Biochemist: The target is an ANTAR domain-containing protein, with this sequence: MRQQEDSVHRIIALQQEVEQLKHAVVSHAVVDQAIGVVIAYAGVLPGTAWDVLKEVSQHTNTKLREVAEHIVQWPRCEWLPPEIRQALDSSVERHRHSPVPSGSVDAR

The starting binder is an antibody Fv, numbered sequentially along each chain: VH: QITLKESGPTLVKPTQTLTLTCTVSGFSLTDSEVNWIRQPPGKALEWLGVIQFRGGTRYNAAFMSRLTITKDNSKNQVVLTMNNMDPVDTATYYCARLGDDYGGDDDYYWGQGTLVTVSS VL: DIQMTQSPSSLSASVGDRVTITCKASQDVRYFLAWYQQKPGKAPKLLIYLASIRATGVPDRFSGSGYGTDFTFTISSLQPEDIATYFCQQDRTFRSTFGQGTKLEIK

Predicted complex (target, then binder):
């Protein structure tokens, strides 16, 4: 009885740690992953996709990491918060009507 | 190495304007957001404002009537201007980068802080 | 605004003790929660960010856990150099907010 209860608490603790480690891995790469999603969605260069993410973050008053998380999950969840979706589409449209940035390098 | 360093006057008279400069190194201000945070002696930290990637600003409502944050990306400088200083504004002032940088660097970086005393 | 309420406000413990400090957010901050150590006259030192990730160079005895509104910071075996004030920060919103701090003393 006590041994099984201790094992259950240990399993729950490990599951929480795994979930926290998954968040850490996603968080360390999530901005780069979101750049990839924006490239695929809008057909833009990586530097432009980075500019789009920065604009969305600033316009929606949402931290860049949280914007990136929503964008990375978007293809799977088929949903973005409406304010983020609107800002994203507005930013993408603004960049489609702009000249290709001269002297641009990839967003690192 | 990523660093931030606050500089400016350490003594200001009431009603005067405080100007502090945060000089950054090891990262680009176009790819990072810089916060100003203060700590009155013996009290909790108090967020003042942030200047975002493209120069937009957000301010603490309690200070927004007298607070301006600007930056010069080419000089690696972020400038805090706070008007009409009062003795209750005596605090250590910090600039900080609080994660969310391009390239997955989520660490938080703080300057050493500068104590600003407001007195007659 | 998201208020951060820290408990206890002060704590006295012996070297080798397990120390636990809690932080409660008035609104959901998910895992956007950091823990700091601050010694008198010094800038805050980041110990934990994203609720549970140790910052570079931080000893293993420091850990954090929690999600949403309830967060725990633990020192598994208190050392003499751990005398400091510890506080949490929510960083989900641009207006970051800080706990009032827990002053930790050695018996």
């Amino acid at each position: 009885m006590r041994q099984q209860e201790d094992s259950v608490h240990r399993i729950i603790a490990l599951q929480q740690e795994v979930e926290q480690l998954k968040h850490a891995v996603v968080s360390h790469a999530v901005v780069d992953q979101a750049i990839g999603v924006v490239i695929a969605y809008a057909g833009v260069l990586p530097g432009t996709a980075w500019d789009v993410l920065k604009e969305v973050s600033q316009h929606t008053n949402t931290k860049l990491r949280e914007v990136a998380e929503h964008i990375v999950q978007w293809p799977r969840c088929e949903w973005l918060p409406p304010e983020i979706r609107q800002a994203l589409d507005s930013s993408v449209e603004r960049h489609r009507h702009s000249p290709v940035p001269s002297g641009s390098v990839d967003a690192r | 190495q990523i660093t931030l360093k606050e500089s400016g006057p350490t003594l200001v008279k009431p009603t005067q304007t405080l100007t502090l400069t945060c000089t950054v190194s090891g990262f680009s201000l176009t790819d990072s957001e810089v916060n100003w945070i203060r700590q009155p002696p013996g009290k909790a930290l108090e967020w003042l404002g942030v200047i975002q990637f493209r120069g937009g600003t957000r301010y603490n409502a309690a200070f927004m009537s007298r607070l301006t944050i600007t930056k010069d990306n080419s000089k690696n400088q972020v400038v805090l201007t706070m008007n009409n200083m009062d003795p209750v504004d005596t605090a250590t002032y910090y600039c900080a980068r609080l994660g969310d940088d391009y390239g997955g660097d989520d660490d938080y970086y703080w300057g050493q802080g500068t104590l600003v005393t407001v007195s007659s | 605004d998201i208020q951060m309420t820290q408990s206890p406000s002060s704590l006295s413990a012996s070297v080798g003790d397990r120390v636990t400090i809690t932080c409660k957010a008035s609104q959901d901050v998910r895992y956007f929660l950091a823990w700091y150590q601050q010694k008198p006259g010094k800038a805050p030192k980041l110990l934990i960010y994203l609720a549970s990730i140790r910052a570079t160079g931080v000893p293993d005895r420091f850990s954090g856990s929690g999600y949403g509104t309830d967060f725990t910071f633990t020192i598994s075996s208190l050392q003499p150099e751990d005398i400091a004030t510890y506080f949490c920060q929510q960083d989900r919103t641009f207006r970051s907010t800080f706990g009032q701090g827990t002053k930790l003393e050695i018996k």

Where do they meet?

Structural biologist: On a largely helical surface. All structures and binding effects here are model predictions, not experimental findings. The VH loops reach target His28, Trp50, Lys54, Glu55, Gln58 and Asn61. VL covers the target's Asn61–Lys63 loop and the following helix, which carries Arg65, Glu66 and Glu69. Each design is compared with the running best, initially the starting Fv, and only improvements carry forward.

Biochemist: Would VH Asp31→Tyr/Asp106→Leu bind better or worse than the start?

Structural biologist: Worse, by prediction. VH Asp31, in CDR-H1, hydrogen-bonds to target Trp50, rests against it and forms a salt bridge with target Lys54; tyrosine only grazes that lysine. In CDR-H3, leucine loses VH Asp106's hydrogen bond to target His28. The pose shifts, and VH Thr30's backbone bond to target Lys54 goes too. Either mutation could be responsible.

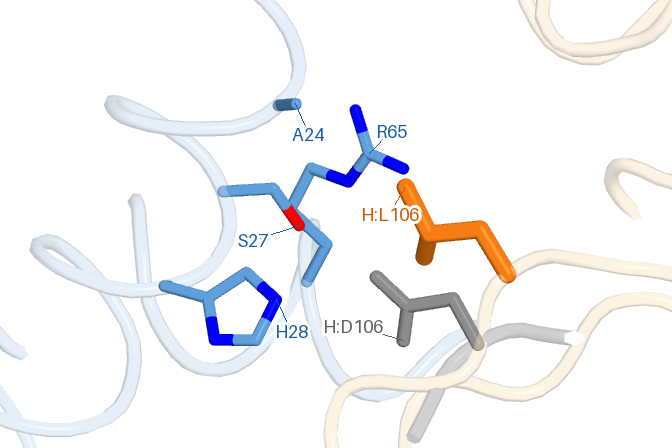
VH Asp106→Leu, with the old side chain gray, the new one orange, and target Ala24, Ser27, His28 and Arg65 blue. These views use one predicted model apiece and draw its polar contacts as dashes; some don't hold up in repeat predictions, and the text doesn't count them.

Biochemist: What does VH Tyr102→Glu do to affinity?

Structural biologist: It leaves predicted affinity about unchanged. This CDR-H3 tyrosine lies against target Trp50 and Arg108, whereas glutamate just brushes target Ser27, His28 and Val31. VH Asp106 also loses its bond to target His28. The ring seems dispensable.

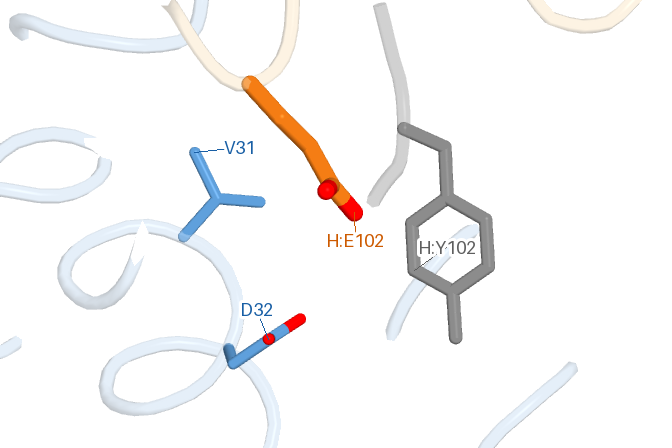
VH Tyr102→Glu near target Val31 and Asp32, with the old binder laid onto the new pose.

Biochemist: Is binding stronger or weaker with VH Arg54→Leu?

Structural biologist: Stronger in the model, making this the running best. The CDR-H2 arginine forms a salt bridge with target Glu55. Leucine gives that up but still packs there, and also meets target Gln58 through packing and a backbone hydrogen bond. That fit may outweigh both the charge pair and VH Asp106's bond to target His28, which disappears as well.

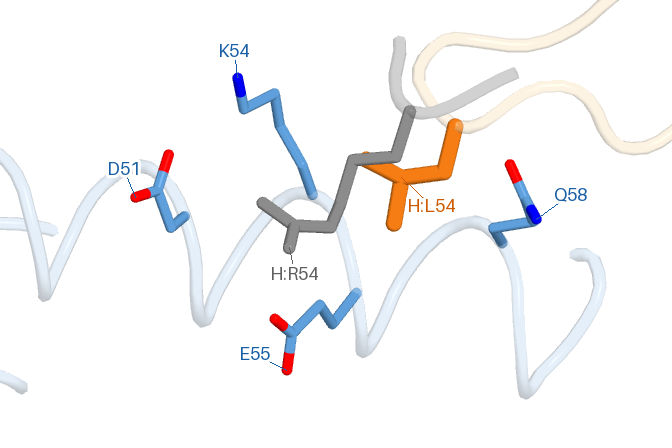
VH Arg54→Leu beside target Asp51, Lys54, Glu55 and Gln58.

Biochemist: Is VL Arg92→Trp predicted to improve on that?

Structural biologist: No, it is a large step backward. Tryptophan in CDR-L3 lies against target Glu66 but cannot replace arginine's salt bridge to it, and VL Arg30 loses its own bridge to that glutamate. New contacts, including a salt bridge from VL Asp91 to target Arg65, do not compensate. Target Glu66 probably needs positive charge nearby.

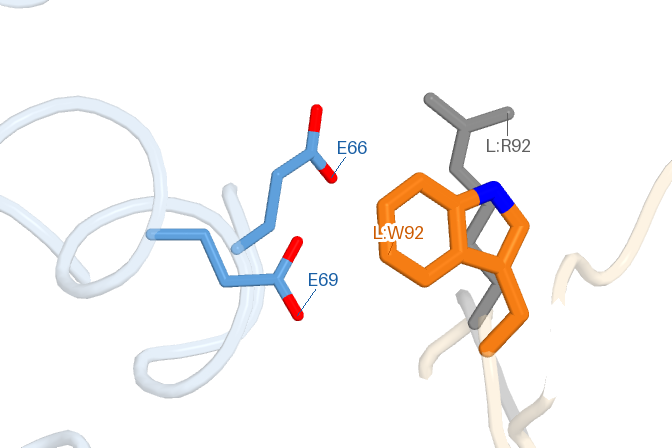
VL Arg92→Trp with target Glu66 and Glu69.

Biochemist: Is binding worse or better with VH Asp31→Glu/VL Tyr31→Ser?

Structural biologist: It is predicted to be worse. Glutamate keeps the hydrogen bond to target Trp50 and the bridge to target Lys54, but loses the packing on the tryptophan. In CDR-L1, tyrosine touches target His23 and hydrogen-bonds to target Glu69, while the short serine makes no lasting contact. The effects cannot be separated.

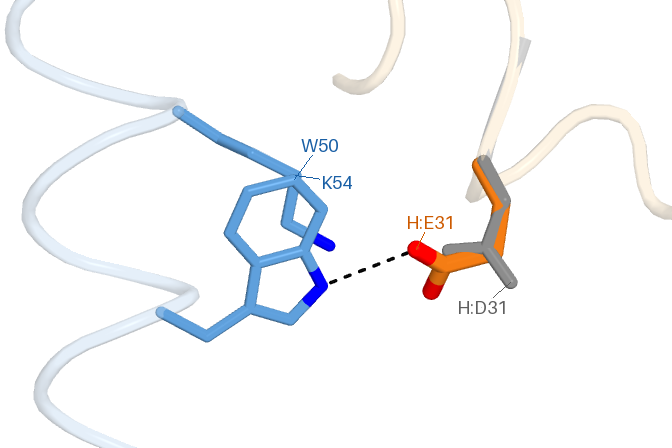
VH Asp31→Glu with target Trp50 and Lys54, the old binder superposed on the new pose.

Biochemist: Would VH Phe53→Met bind better or worse than the running best?

Structural biologist: Neither; the prediction is about the same. Methionine keeps this CDR-H2 position against target Trp50 and Lys54 but loses target Leu64. The backbone bond to target Gln58 passes from VH Leu54 to VH Gly56, among other small exchanges that may cancel out.

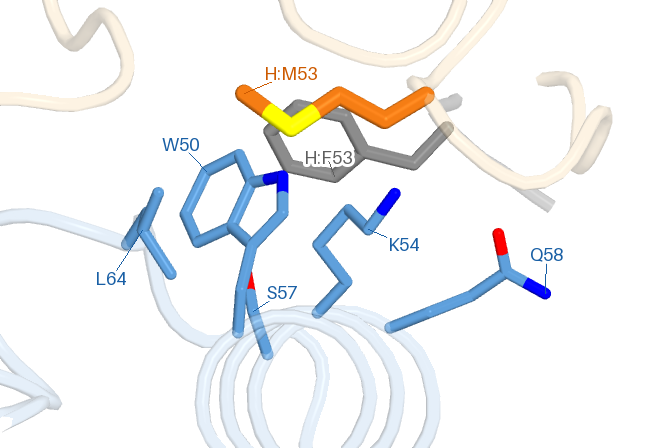
VH Phe53→Met among target Trp50, Lys54, Ser57, Gln58 and Leu64.

Biochemist: Tell me what VH Tyr102→Met does to affinity.

Structural biologist: Computed affinity stays about level. Tyrosine now contacts target Val31 and Trp50; methionine retains only the valine, while VL Ile53 settles against target His23. Again the ring appears optional.

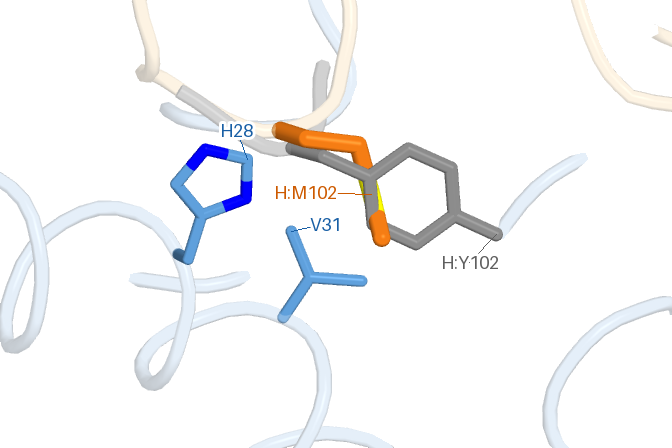
VH Tyr102→Met near target His28 and Val31, with the old binder overlaid on the new pose.

Biochemist: Stronger or weaker with VL Ala51→Thr?

Structural biologist: About equal, as modelled. Neither residue at this CDR-L2 position has a steady hold on the target, and a new contact between VH Tyr102 and target His28 brings no evident benefit.

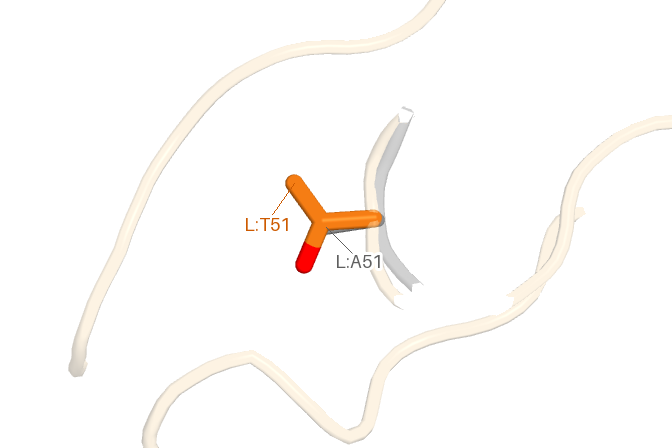
VL Ala51→Thr, with the old binder laid onto the new pose and no target residue close enough to draw.

Biochemist: Is VH Leu54→His/VL Tyr31→Val a predicted improvement?

Structural biologist: No, a big step backward. Histidine preserves the backbone bond to target Gln58, though its packing moves from target Glu55 and Gln58 to Lys54 and Glu55. Valine touches target Glu19, giving up tyrosine's contact with target His23 and hydrogen bond to target Glu69. Losing VL Tyr31 again accompanies a setback, but histidine may share the blame.

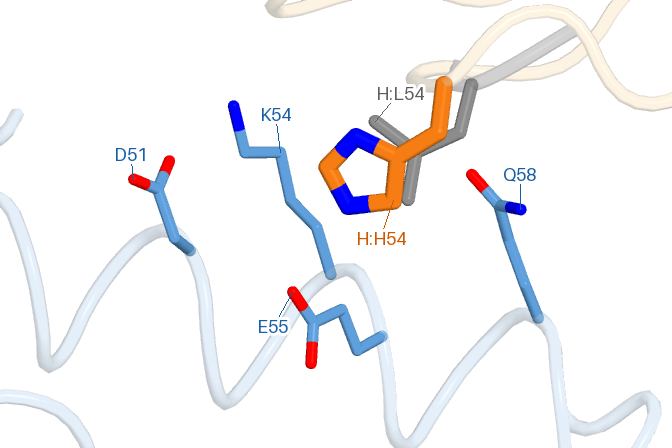
VH Leu54→His beside target Asp51, Lys54, Glu55 and Gln58.

Biochemist: Is binding worse or better with VH Tyr102→Leu/VL Arg92→Ala?

Structural biologist: Far worse, the model predicts. Leucine stays against target Trp50 but leaves target Val31. Alanine removes the salt bridge to target Glu66, and VL Arg30's bridge to it fails again, although VH Asp101 gains one with target Arg65. Given the earlier single mutations at these positions, the missing arginine is the likelier cause.

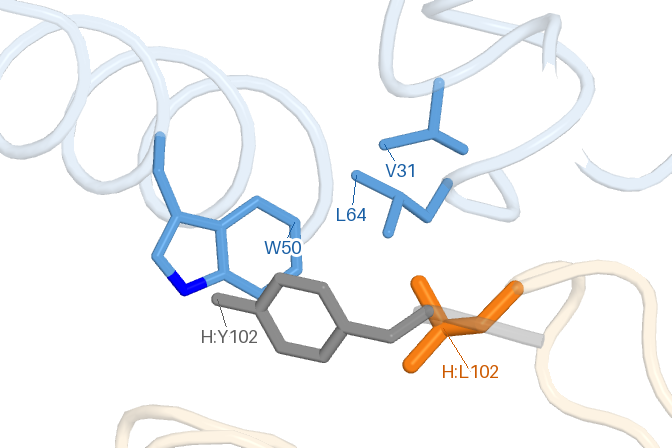
VH Tyr102→Leu with target Val31, Trp50 and Leu64.

Biochemist: Would VH Asp31→Ile bind better or worse?

Structural biologist: Worse than the running best, by prediction. Isoleucine still leans on target Trp50 but can neither hydrogen-bond to it nor pair with target Lys54. This isolated mutation suggests that the carboxylate matters beyond simple packing.

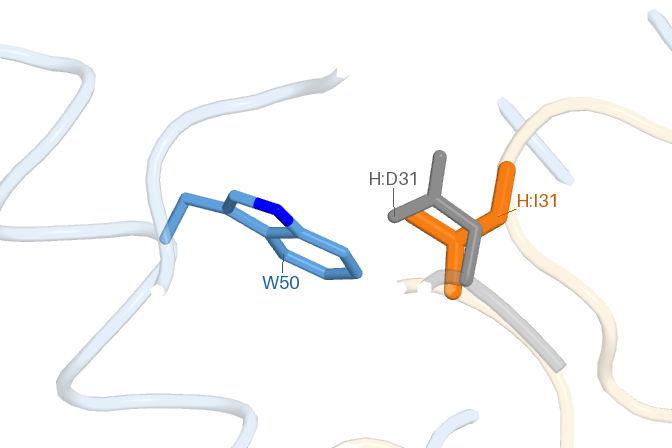
VH Asp31→Ile beside target Trp50, with the old binder superposed on the new pose.

Biochemist: What does VH Arg58→Gln do to affinity?

Structural biologist: It raises predicted affinity and joins VH Leu54 in the running best. The CDR-H2 arginine both packs against target Asn61 and hydrogen-bonds to it; glutamine keeps just the bond. The contacts do not explain the gain, though a shorter, neutral side chain may cost less to immobilize and desolvate.

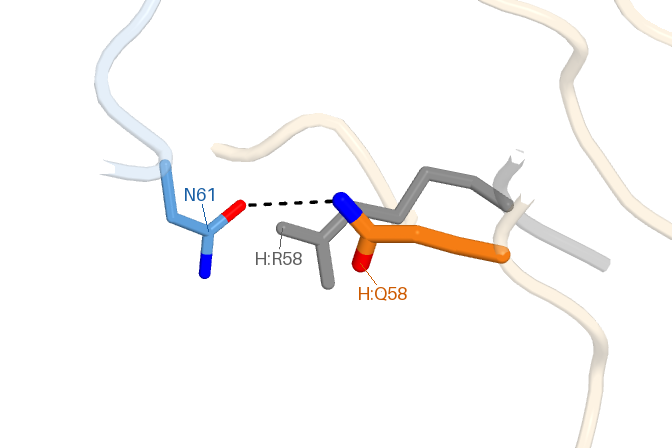
VH Arg58→Gln with target Asn61.

Biochemist: Stronger or weaker with VH Asp100→Gly/Asp101→Val?

Structural biologist: Stronger, as computed, and both mutations carry forward. These CDR-H3 aspartates hardly reach the target. Afterward, VH Gly100 makes backbone-to-backbone hydrogen bonds with target Leu64 and Arg65, and VH Val101 does so with target Arg65. VH Asp106 regains its bond to target His28, and VL Thr56 bonds to target His23. Glycine's flexibility or the reduced charge may let the loop settle closer, but neither mutation can be credited alone.

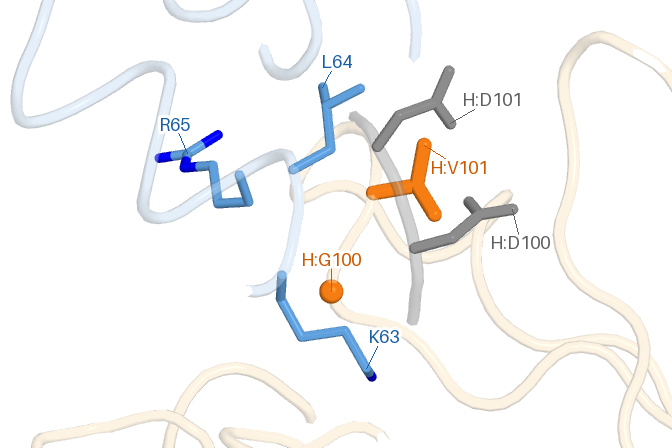
VH Asp100→Gly/Asp101→Val with target Lys63, Leu64 and Arg65, the old binder overlaid on the new pose.

Biochemist: Is VH Gln52→Asn/Gly103→Gln expected to improve on the running best?

Structural biologist: No, it is roughly equal. In CDR-H2, asparagine swaps packing on target Gln58 for a hydrogen bond. In CDR-H3, where glycine scarcely touches, glutamine contacts target Ser27 and Val30 and bonds to target Glu69. However, backbone bonds from VH Leu54 to target Gln58 and from VH Val101 to target Arg65 vanish, perhaps offsetting the gains.

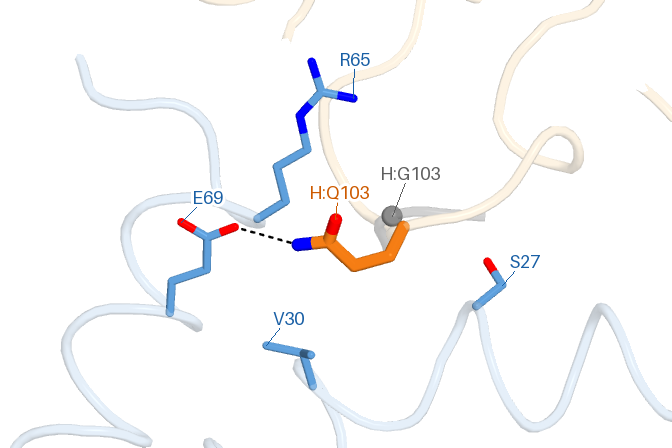
VH Gly103→Gln among target Ser27, Val30, Arg65 and Glu69.

Biochemist: Is binding worse or better with VL Leu50→Asp/Phe94→Asn?

Structural biologist: Neither, in the model. VL Leu50 has no steady contact in the running best, and aspartate adds a salt bridge to target Arg65. VL Phe94 lies along target Asn61, Thr62 and Lys63; asparagine bonds to the first and packs against the last. VH Gln58 meanwhile loses its bond to target Asn61. Gains and losses plausibly balance.

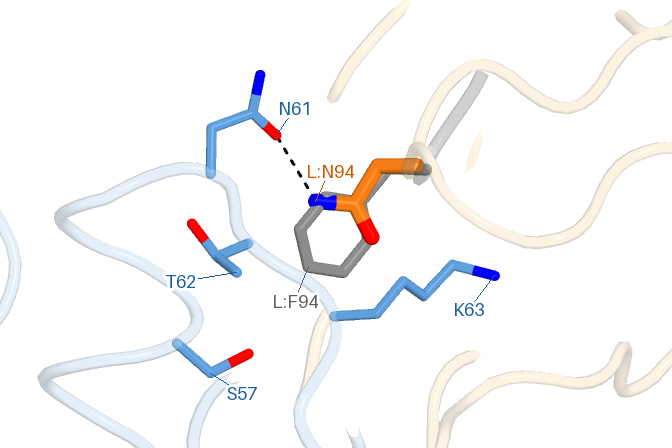
VL Phe94→Asn with target Ser57, Asn61, Thr62 and Lys63.

Biochemist: Would VH Gln52→Glu bind better or worse?

Structural biologist: Predicted binding is about the same. These similarly shaped side chains both rest on target Gln58. A salt bridge appears between VH Glu33 and target Lys63 without a clear payoff.

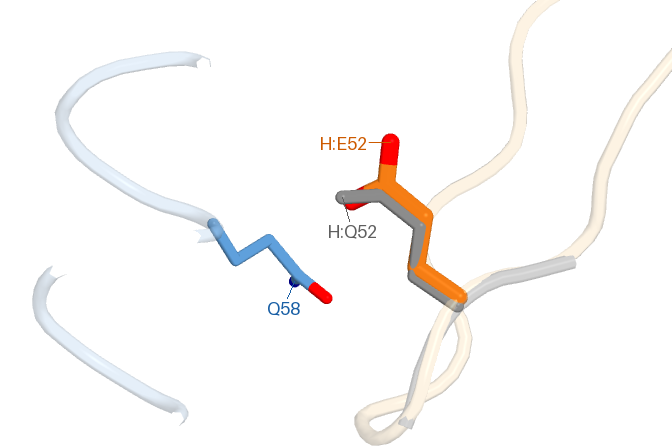
VH Gln52→Glu beside target Gln58.

Biochemist: What does VH Phe53→Ile do to affinity?

Structural biologist: It leaves modelled affinity essentially unchanged. Isoleucine keeps contact with target Lys54 and loses target Leu64, while VH Glu33 pairs with target Lys63 and the VH Gly56 backbone bonds to target Gln58. As with methionine, a smaller hydrophobic residue seems sufficient.

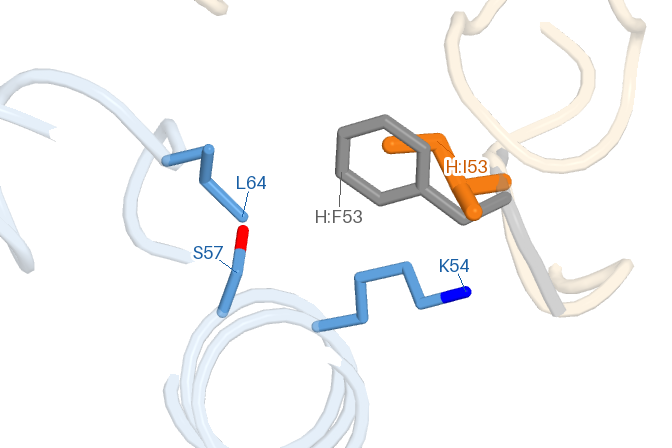
VH Phe53→Ile with target Lys54, Ser57 and Leu64.

Biochemist: Stronger or weaker with VH Leu54→Phe/VL Phe32→Tyr?

Structural biologist: About equal by prediction, so the running best stands. Phenylalanine retains leucine's contacts with target Lys54, Glu55 and Gln58, adding packing on the glutamine. In CDR-L1, tyrosine keeps the ring against target Arg65 and Glu66 and adds a hydrogen bond to target Glu69, which may merely replace a bond to water.

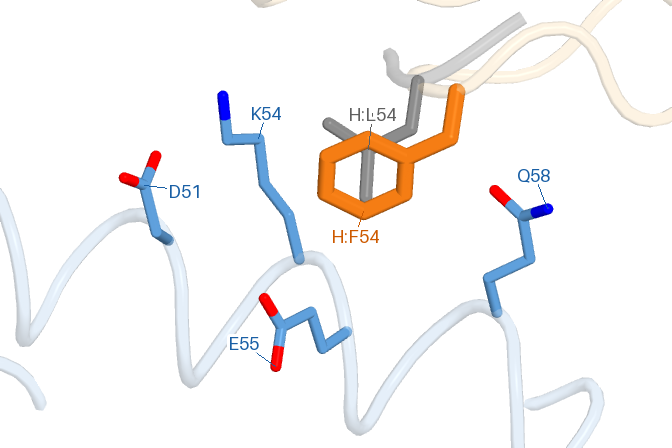
VH Leu54→Phe beside target Asp51, Lys54, Glu55 and Gln58.

Biochemist: Which design comes out best overall?

Structural biologist: VH Arg54→Leu/Arg58→Gln/Asp100→Gly/Asp101→Val, with VL unchanged. It is predicted to bind far better than the start, and its interface is modelled with confidence. Its sequence is: VH: QITLKESGPTLVKPTQTLTLTCTVSGFSLTDSEVNWIRQPPGKALEWLGVIQFLGGTQYNAAFMSRLTITKDNSKNQVVLTMNNMDPVDTATYYCARLGGVYGGDDDYYWGQGTLVTVSS VL: DIQMTQSPSSLSASVGDRVTITCKASQDVRYFLAWYQQKPGKAPKLLIYLASIRATGVPDRFSGSGYGTDFTFTISSLQPEDIATYFCQQDRTFRSTFGQGTKLEIK

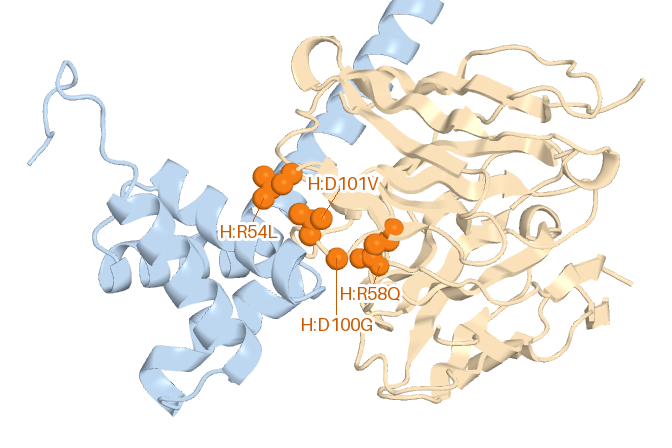
The final complex, with the target pale blue, the binder pale orange and side chains that differ from the start as orange spheres.

Biochemist: So what does this target want from a binder?

Structural biologist: The predictions favor charge in specific places: VH Asp31 facing target Trp50 and Lys54, and VL Arg92, alongside VL Arg30, facing target Glu66. They also lean toward keeping VL Tyr31 near target Glu69, though that evidence comes only from paired mutations.

Elsewhere they favor neutral residues: a hydrophobic one such as leucine at VH 54, glutamine at VH 58 for target Asn61, and VH Gly100 with Val101, whose backbone pairs with that of target Leu64 and Arg65. VH 53 accepts other hydrophobic side chains, and VH 52 and 102 tolerate some variety.

They argue against trading the salt bridges at VH 31 or VL 92 for hydrophobic contact, and against assuming that an extra hydrogen bond or charge pair elsewhere will help.